# Mutations in an antibody Fv directed at the GTE10 bromodomain

The target is the bromodomain of transcription factor GTE10 from Arabidopsis thaliana.

Target sequence: YTVASVMKECETLLNRLWSHKSGWPFRTPVDPVMLNIPDYFNVIKHPMDLGTIRSRLCKGEYSSPLDFAADVRLTFSNSIAYNPPGNQFHTMAQGISKYFESGWKSI

Starting Fv, numbered sequentially along each chain: VH: QVQLVQSGAEVKKPGSSVKVSCKASGGTFSNYVIHWVRQAPGQGLEWIGRINPLFDLTNYNQKFKGRATITADKSTSTAYMELSSLRSEDTAVYYCARGDKSPLGLIAYWGQGTLVTVSS VL: QIQLTQSPSSLSASVGDRVTITCSASSSVSSIYWYQQKPGKAPKAWIYYTSNLQSGVPSRFSGSGSGTDYTLTISSLQPEDFATYYCQQSRGQYTTFGGGTKVEIK

Backbone model:
């Protein structure tokens, strides 16, 4: 197989994450103004989201499938780090992260 | 300008519930978070929770989780806070207050307060 | 949840005195907000992002600090500064107030 064929598998997995029942909070960049969360960029130094990942994937900006996986993991780890245990976004991020890792094993 | 007008004072018996309303004017209601804060006589400010009406997203002080319910009606620009299973220590002035987009995190505009007295 | 501890809980000072109020957080916060409350009235937003004065706040007020330790200072206390001052923080979508500092004029 080739890098192009592996990146196609990454795109398929991304589409499954996008459509996952817990995927909707992660589709666009976190907007601290609309959410009124003044400390977001003080806590999260490297924002990431599935929409940005999709854009990078479509533009061929990932040189390796490992770089794609790093951005997906960053998306969910940011939510787990920012939101305390018991918060709905913390729990959703944990669940969809497990779903991602299961699918990533096949790539 | 920005105004928050709350419902009037209430006297309640232990074990009952109270629902306080907060009508907001000045700006687009759904764009701003609404906080609820209470103050018992002679005591400090205690945050109950907030609602982001745009996302219908609520967050509560853990102390009040299970007893407090914060809601918003965008069509009437009104927020509500309901506190159930009332006890005498819930006697307090209850404030609604509105955040701002700049600065973030500031509880910028406050209602007049609603005295809720819980007595037998 | 982050606790805010204010010191002192109350103080008395003379007109013209320099007054300093402290707010200590149980863990690091990004900034602190301050509110002034007079008896029988709702709190007023006073200082935001640690050091920025709200419109109409006299320049004798200042705020400073970082990490866990923050202060509000009144450089020359005036009779109208009699009030209780509260610090506040927001982490995420959650808010905490300090216990308040009552300032009395001698």
């Amino acid at each position: 197989y080739t890098v192009a064929s592996v990146m196609k598998e990454c795109e398929t997995l991304l589409n499954r994450l996008w459509s996952h029942k817990s995927g909707w909070p992660f589709r666009t960049p976190v907007d601290p103004v609309m959410l009124n969360i003044p400390d977001y960029f003080n806590v999260i130094k490297h924002p990431m989201d599935l929409g940005t990942i999709r854009s990078r994937l479509c533009k061929g900006e990932y040189s390796s499938p490992l770089d794609f996986a790093a951005d997906v993991r960053l998306t969910f780890s940011n939510s787990i780090a920012y939101n305390p245990p018991g918060n709905q976004f913390h729990t959703m991020a944990q669940g969809i992260s497990k779903y991602f890792e299961s699918g990533w094993k096949s790539i | 300008q920005v105004q928050l007008v709350q419902s009037g004072a209430e006297v309640k018996k232990p074990g009952s519930s109270v629902k306080v309303s907060c009508k907001a004017s000045g700006g687009t209601f759904s764009n701003y978070v609404i906080h609820w804060v209470r103050q018992a006589p002679g005591q400090g400010l205690e945050w109950i929770g907030r609602i982001n009406p745009l996302f219908d997203l609520t967050n509560y002080n853990q102390k009040f989780k299970g007893r407090a319910t914060i809601t918003a009606d965008k069509s009437t620009s009104t927020a509500y806070m309901e506190l159930s299973s009332l006890r005498s220590e819930d006697t307090a002035v209850y404030y609604c207050a509105r955040g701002d987009k700049s600065p973030l995190g500031l509880i910028a505009y406050w209602g007049q307060g609603t005295l809720v007295t819980v007595s037998s | 949840q982050i606790q805010l501890t204010q010191s002192p809980s109350s103080l008395s000072a003379s007109v013209g005195d320099r007054v300093t109020i402290t707010c200590s957080a149980s863990s690091s916060v990004s900034s602190i907000y301050w509110y002034q409350q007079k008896p029988g009235k709702a709190p007023k937003a006073w200082i935001y992002y640690t050091s920025n004065l709200q419109s109409g706040v006299p320049s004798r007020f200042s705020g400073s600090g970082s990490g866990t330790d923050y202060t509000l200072t009144i450089s020359s206390l005036q009779p109208e500064d009699f009030a209780t001052y509260y610090c506040q923080q927001s982490r995420g979508q959650y808010t905490t107030f300090g216990g308040g500092t009552k300032v009395e004029i001698k």

All structures and changes in binding described here are computed predictions, not measurements.

## Heavy R50S + light Y94F

Heavy R50, in CDR-H2, hydrogen-bonds to the backbone of target L35 and N36, while light Y94, in CDR-L3, rests against target P84 and hydrogen-bonds to N87. Predicted affinity after both mutations stands far below that of the running best, here the starting Fv. The mutant cannot be placed reliably on the target. Serine lacks arginine's reach and phenylalanine lacks tyrosine's hydroxyl, so lost hydrogen bonding at either site could be responsible.

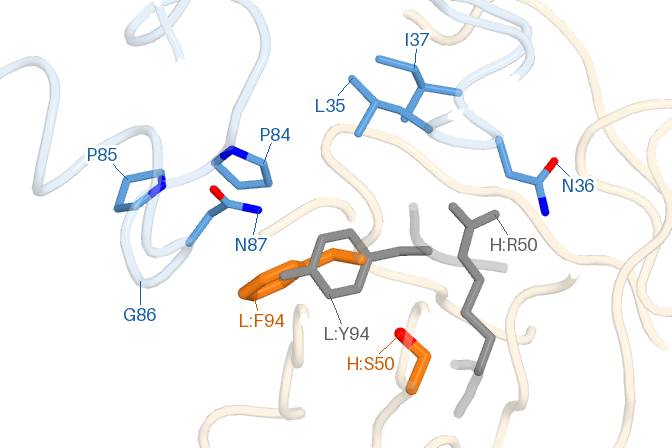
Heavy R50S + light Y94F near target L35, N36, P84 and N87, with old side chains gray, new ones orange and target residues blue. Each close-up shows one of several predicted models, with close polar atoms joined by dashes; the text counts only contacts that most of the models share.

## Heavy F55W + heavy G105A

Heavy F55, in CDR-H2, lies against target M34 and L35, and the backbone of heavy G105, in CDR-H3, hydrogen-bonds to target N36. Predicted affinity for this pair is classed as severely compromised. No dependable binding geometry emerges. The larger ring may not fit, or the added methyl may hinder the loop's approach to target N36.

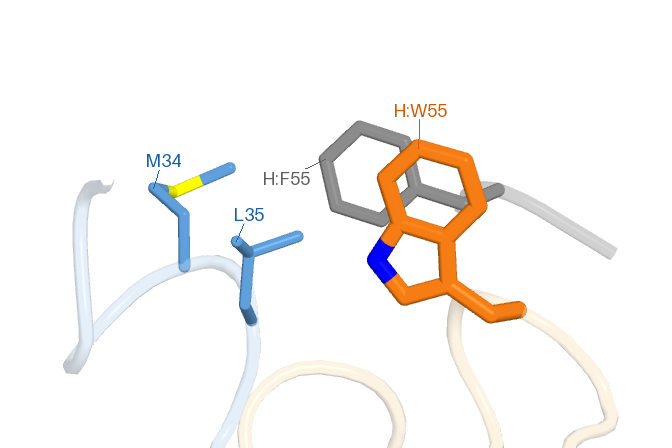
Heavy F55W beside target M34 and L35.

## Light Q93M

Light Q93, in CDR-L3, contacts target I37. Per the model, Q93M probably enhances recognition of the target, and the mutant becomes the running best. Methionine keeps the contact with target I37 and also reaches L35 and F89. A flexible nonpolar chain plausibly suits this hydrophobic cluster better than a polar amide does.

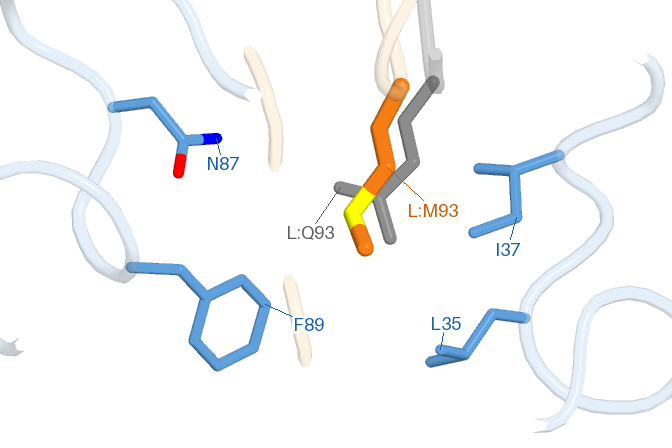
Light Q93M among target L35, I37, N87 and F89.

## Light Y94R

In the running best, light Y94 sits against target P84 and N87 and hydrogen-bonds to the latter. Computed affinity after Y94R stands below that of the running best. Arginine only grazes target P84. Nearby, light S90 loses contact with target P38, and light R91 loses a salt bridge to target D39. A flexible, charged side chain appears to be a poor substitute for a ring lying against proline.

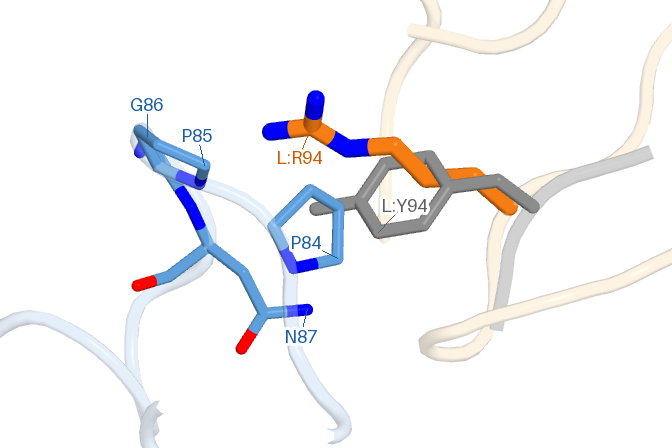
Light Y94R alongside target P84, P85, G86 and N87.

## Heavy L104G + light Y94P

Heavy L104, in CDR-H3, nestles among target P32, V33, N36 and P38, while light Y94 engages target P84 and N87. The predicted affinity class for this mutant is heavily compromised. Its position on the target is uncertain. Glycine removes a hydrophobic side chain, and proline removes the phenol while constraining CDR-L3, so either mutation could account for the decline.

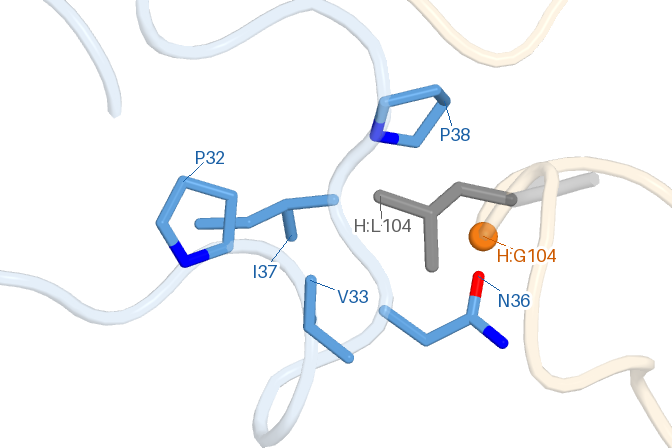
Heavy L104G, with the mutant superimposed on the earlier design's pose, near target P32, V33, N36 and P38.

## Light G92V

Light G92, in CDR-L3, hydrogen-bonds through its backbone to target Y82. Per the model, G92V probably impairs recognition. Valine keeps that bond, adds a backbone hydrogen bond to target D39 and touches Y82 and P84, but light S30, in CDR-L1, no longer packs against target N42. The branched side chain may strain or shift the loop at a cost that outweighs its new contacts.

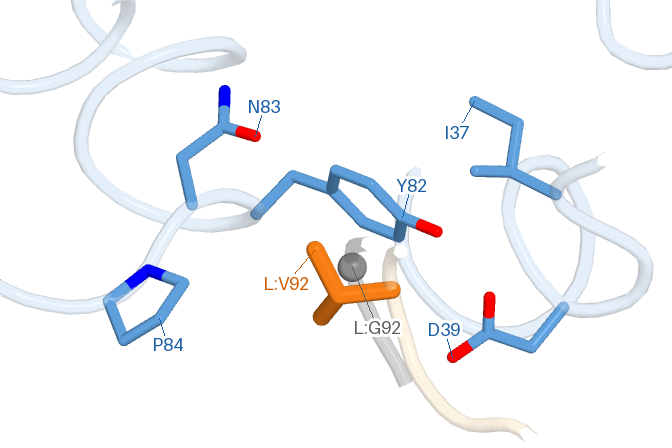
Light G92V with target D39, Y82 and P84.

## Heavy F55W + light R91L

Heavy F55 covers target M34 and L35, and light R91, in CDR-L3, forms a salt bridge with target D39. Expected affinity after these mutations falls far below that of the running best. The model yields no trustworthy complex. Leucine cannot pair with the aspartate's charge, and tryptophan may crowd its site. Although heavy F55W recurs in a poorly faring pair, its own effect is not isolated.

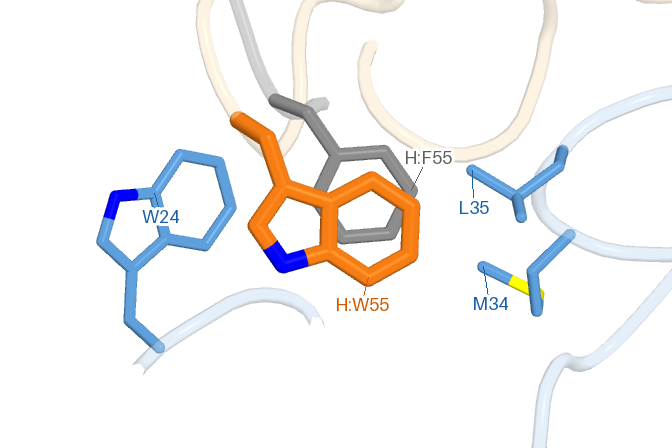
Heavy F55W near target W24, M34 and L35.

## Heavy G105L + light Y33F

The heavy G105 backbone bonds to target N36, whereas light Y33, in CDR-L1, only brushes target P38. Modelled affinity for the pair is classed as strongly compromised, and no bound arrangement can be assigned with confidence. As with alanine, a side chain at heavy 105 may obstruct the approach to target N36, though losing the light Y33 hydroxyl could also matter.

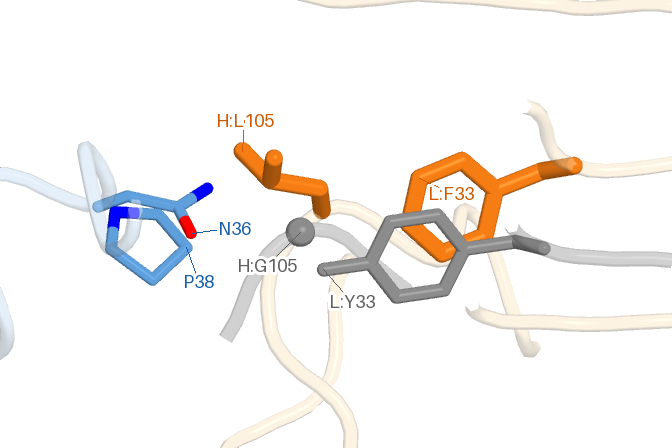
Heavy G105L + light Y33F beside target N36 and P38.

## Light G92S + light M93G

Light G92 makes its backbone bond to target Y82, and light M93 contacts target L35, I37 and F89. The model suggests that G92S + M93G enhances recognition, and both mutations are carried forward into the running best.

Light S92 leans on target Y82 and hydrogen-bonds to that residue's backbone, while its own backbone bonds to target D39. Light G93 merely skims target I37 and Y82. Heavy R50 gains packing against target N36, whereas heavy L104 loses target P32 and light S90 loses target P38. The small hydroxyl side chain and a more flexible neighbor may let the loop settle well enough to offset the methionine contacts, but neither mutation can be credited alone.

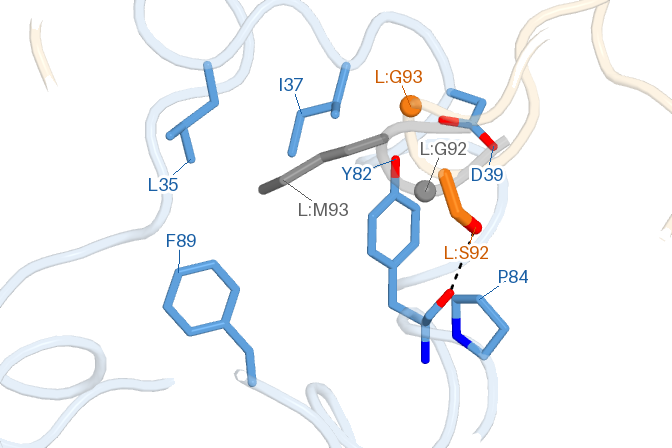
Light G92S + light M93G among target L35, I37, D39, Y82 and F89.

## Heavy N59V

Heavy N59, in CDR-H2, makes only marginal contact with target N87. Predicted affinity after N59V stands far below that of the running best. Valine has no persistent target contact, and the interface rearranges. Heavy R50 and L54 lose their packing against target N36 and M34, and the light S92 backbone bond moves from target D39 to Y82. Light S30 and R91 gain contacts with target D39 and A81, respectively. Asparagine may support its neighbors, but these exchanges do not clearly explain so large a decline.

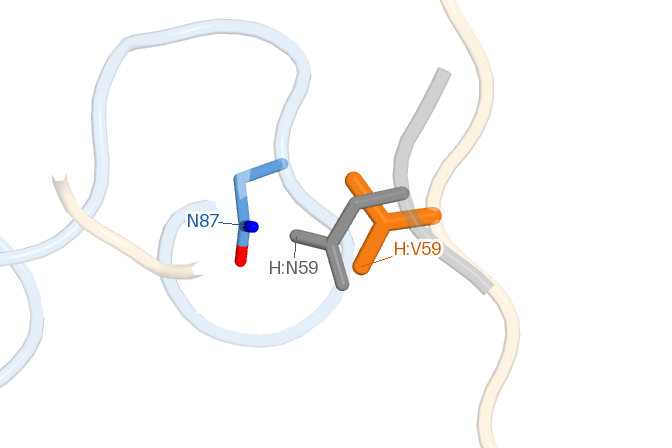
Heavy N59V next to target N87.

## Light Y94S

Light Y94 offers its ring to target P84 and a hydrogen bond to N87. The computed affinity class for Y94S is compromised. Serine makes no lasting contact with the target, and the light S92 backbone bond switches from target D39 to Y82. A hydroxyl seems insufficient without the ring that provides reach and packing surface.

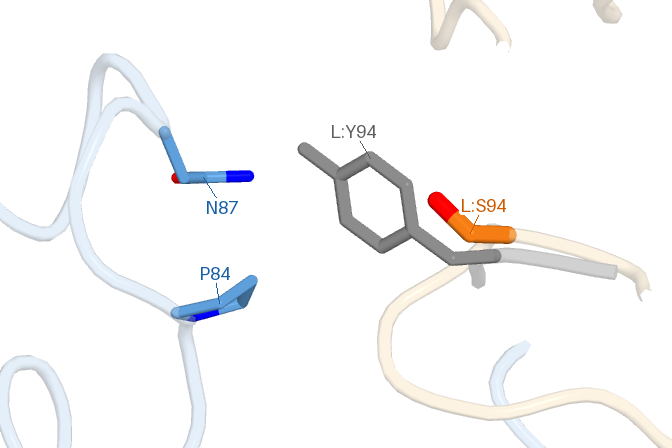
Light Y94S with target P84 and N87.

## Heavy R50T + heavy L104F

Heavy R50 bonds to the backbone of target L35 and N36 and lies against N36, while heavy L104 contacts target V33, N36 and P38. Per the model, this pair probably impairs recognition severely. The mutant's binding mode remains unresolved. Threonine is probably too short to replace arginine's bonds, and phenylalanine may overfill the leucine site, but the effects cannot be separated.

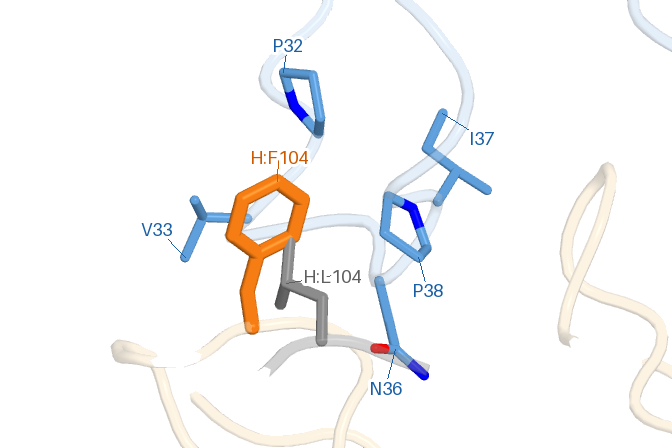
Heavy L104F among target P32, V33, N36 and P38.

## Light Y94V

Light Y94 spans target P84 and N87 in the running best. Modelled affinity after Y94V stands below that of the running best. Valine finds no stable partner on the target, and heavy L54 loses target M34, although the light S92 backbone gains a bond to target Y82. Together with the arginine and serine mutants, this suggests that charge, polarity or hydrophobicity alone cannot replace tyrosine's shape and hydrogen bonding.

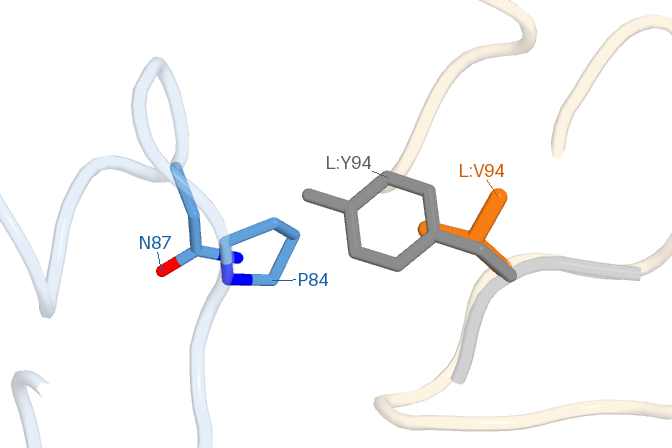
Light Y94V beside target P84 and N87.

## Light R91N + light S92V

Light R91 now only grazes target D39, while light S92 hydrogen-bonds to target D39 and Y82. Predicted affinity for this pair is classed as greatly compromised. Asparagine makes glancing contact with target D39 and Y82. Valine bonds to both through its backbone and packs against target Y82, N83 and P84, but cannot make serine's side-chain hydrogen bond. The result fits the earlier penalty for valine here, though removing a positive charge near target D39 may contribute.

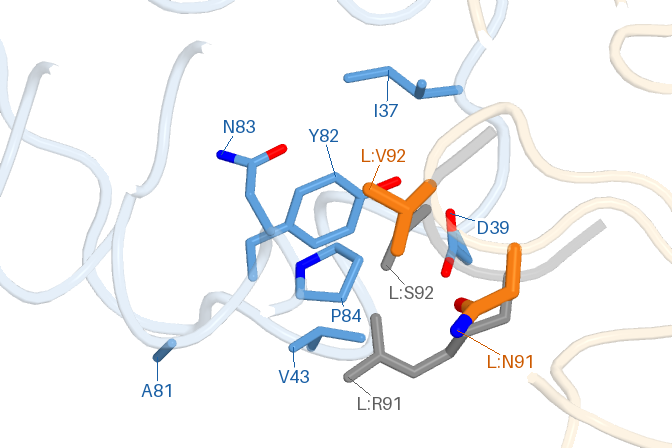
Light R91N + light S92V near target D39, Y82, N83 and P84.

## Heavy F55I

Heavy F55 rests on target M34 and L35. Per the model, F55I probably leaves recognition about intact, and the running best retains phenylalanine. Isoleucine keeps the contact with target M34 but gives up L35. Nonpolar contact with the methionine therefore appears sufficient, with no need for an aromatic ring.

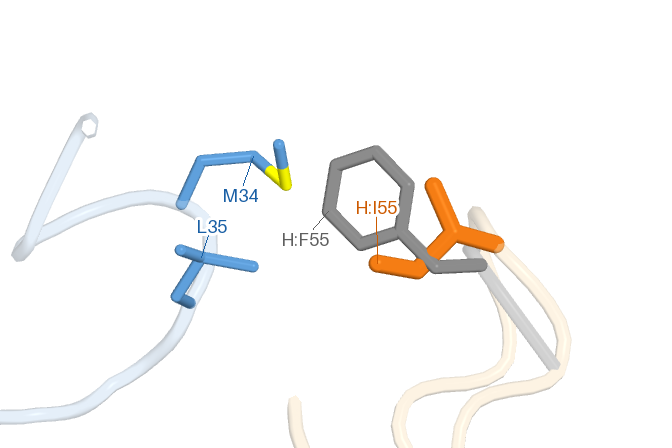
Heavy F55I with target M34 and L35.

## Heavy R50L + heavy L54I

Heavy R50 holds the backbone of target L35 and N36, and heavy L54, also in CDR-H2, touches target M34. Computed affinity after these mutations lies far below that of the running best. Heavy I54 still contacts target M34, but heavy L50 has no consistent target contact, and the backbone of heavy D100, in CDR-H3, loses its bond to target N36. Lost hydrogen bonding around that asparagine is the likelier cause, although neither mutation is tested alone.

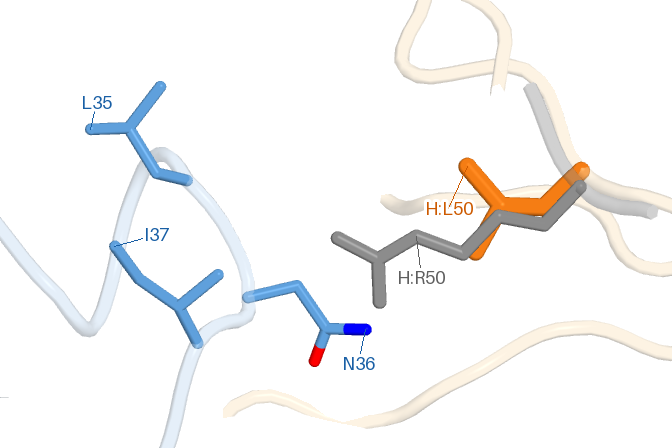
Heavy R50L near target L35, N36 and I37.

## Heavy L57Y

Heavy L57, in CDR-H2, sits against target F89. The expected affinity class for L57Y is compromised. Tyrosine preserves that contact and adds a hydrogen bond to target N87, but heavy R50 and L54 lose their packing against target N36 and M34. The larger side chain may displace CDR-H2 enough to outweigh the new bond.

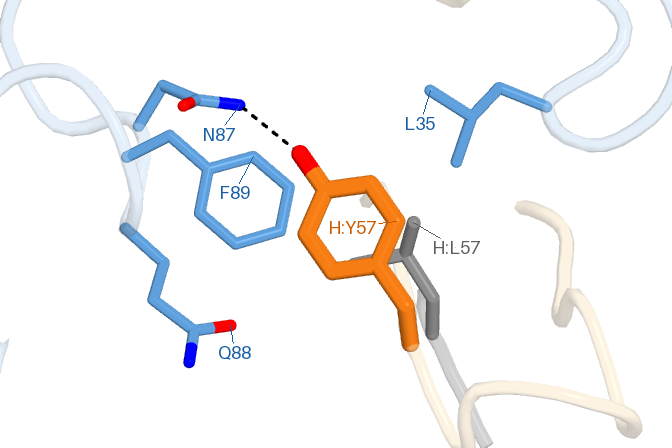
Heavy L57Y among target L35, N87, Q88 and F89.

## Light G92S + light Q93G in the whole complex

The overall best design differs from the starting Fv by light G92S + light Q93G, with glycine superseding the interim methionine. It is predicted to bind far better than the start, and its interface is modelled with confidence.

Final sequence: VH: QVQLVQSGAEVKKPGSSVKVSCKASGGTFSNYVIHWVRQAPGQGLEWIGRINPLFDLTNYNQKFKGRATITADKSTSTAYMELSSLRSEDTAVYYCARGDKSPLGLIAYWGQGTLVTVSS VL: QIQLTQSPSSLSASVGDRVTITCSASSSVSSIYWYQQKPGKAPKAWIYYTSNLQSGVPSRFSGSGSGTDYTLTISSLQPEDFATYYCQQSRSGYTTFGGGTKVEIK

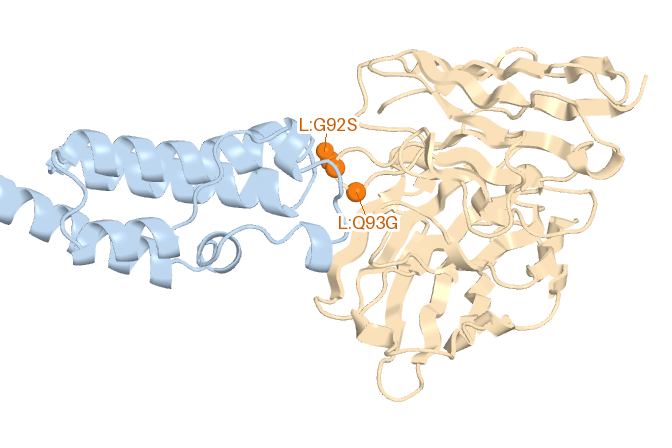
The whole final complex, with the target pale blue, the binder pale orange and the side chains that differ from the start as orange spheres.

The predictions favor a binder that surrounds target N36 with hydrogen bonds and nonpolar packing. Heavy R50 supplies a long donor to the target backbone, the backbones of heavy D100 and G105 bond to target N36, and heavy V33 and L104 pack around it. Keeping heavy R50, L104 and G105 is the safer course, although the evidence comes entirely from paired mutations.

Nearby, heavy N52 bonds to the backbone of target M34, and hydrophobic side chains at heavy 54, 55 and 57 cover target M34, L35 and F89. The predictions accept phenylalanine or isoleucine at heavy 55, prefer leucine to tyrosine at heavy 57, and strongly prefer asparagine to valine at heavy 59.

On the light chain, where S30 meets target N42, they favor the small serine and glycine pair at 92 and 93 beside target D39 and Y82, and tyrosine at 94 against target P84 and N87. They argue against valine at light 92, against arginine, serine or valine at light 94, and against added bulk that gains local contacts while loosening those elsewhere.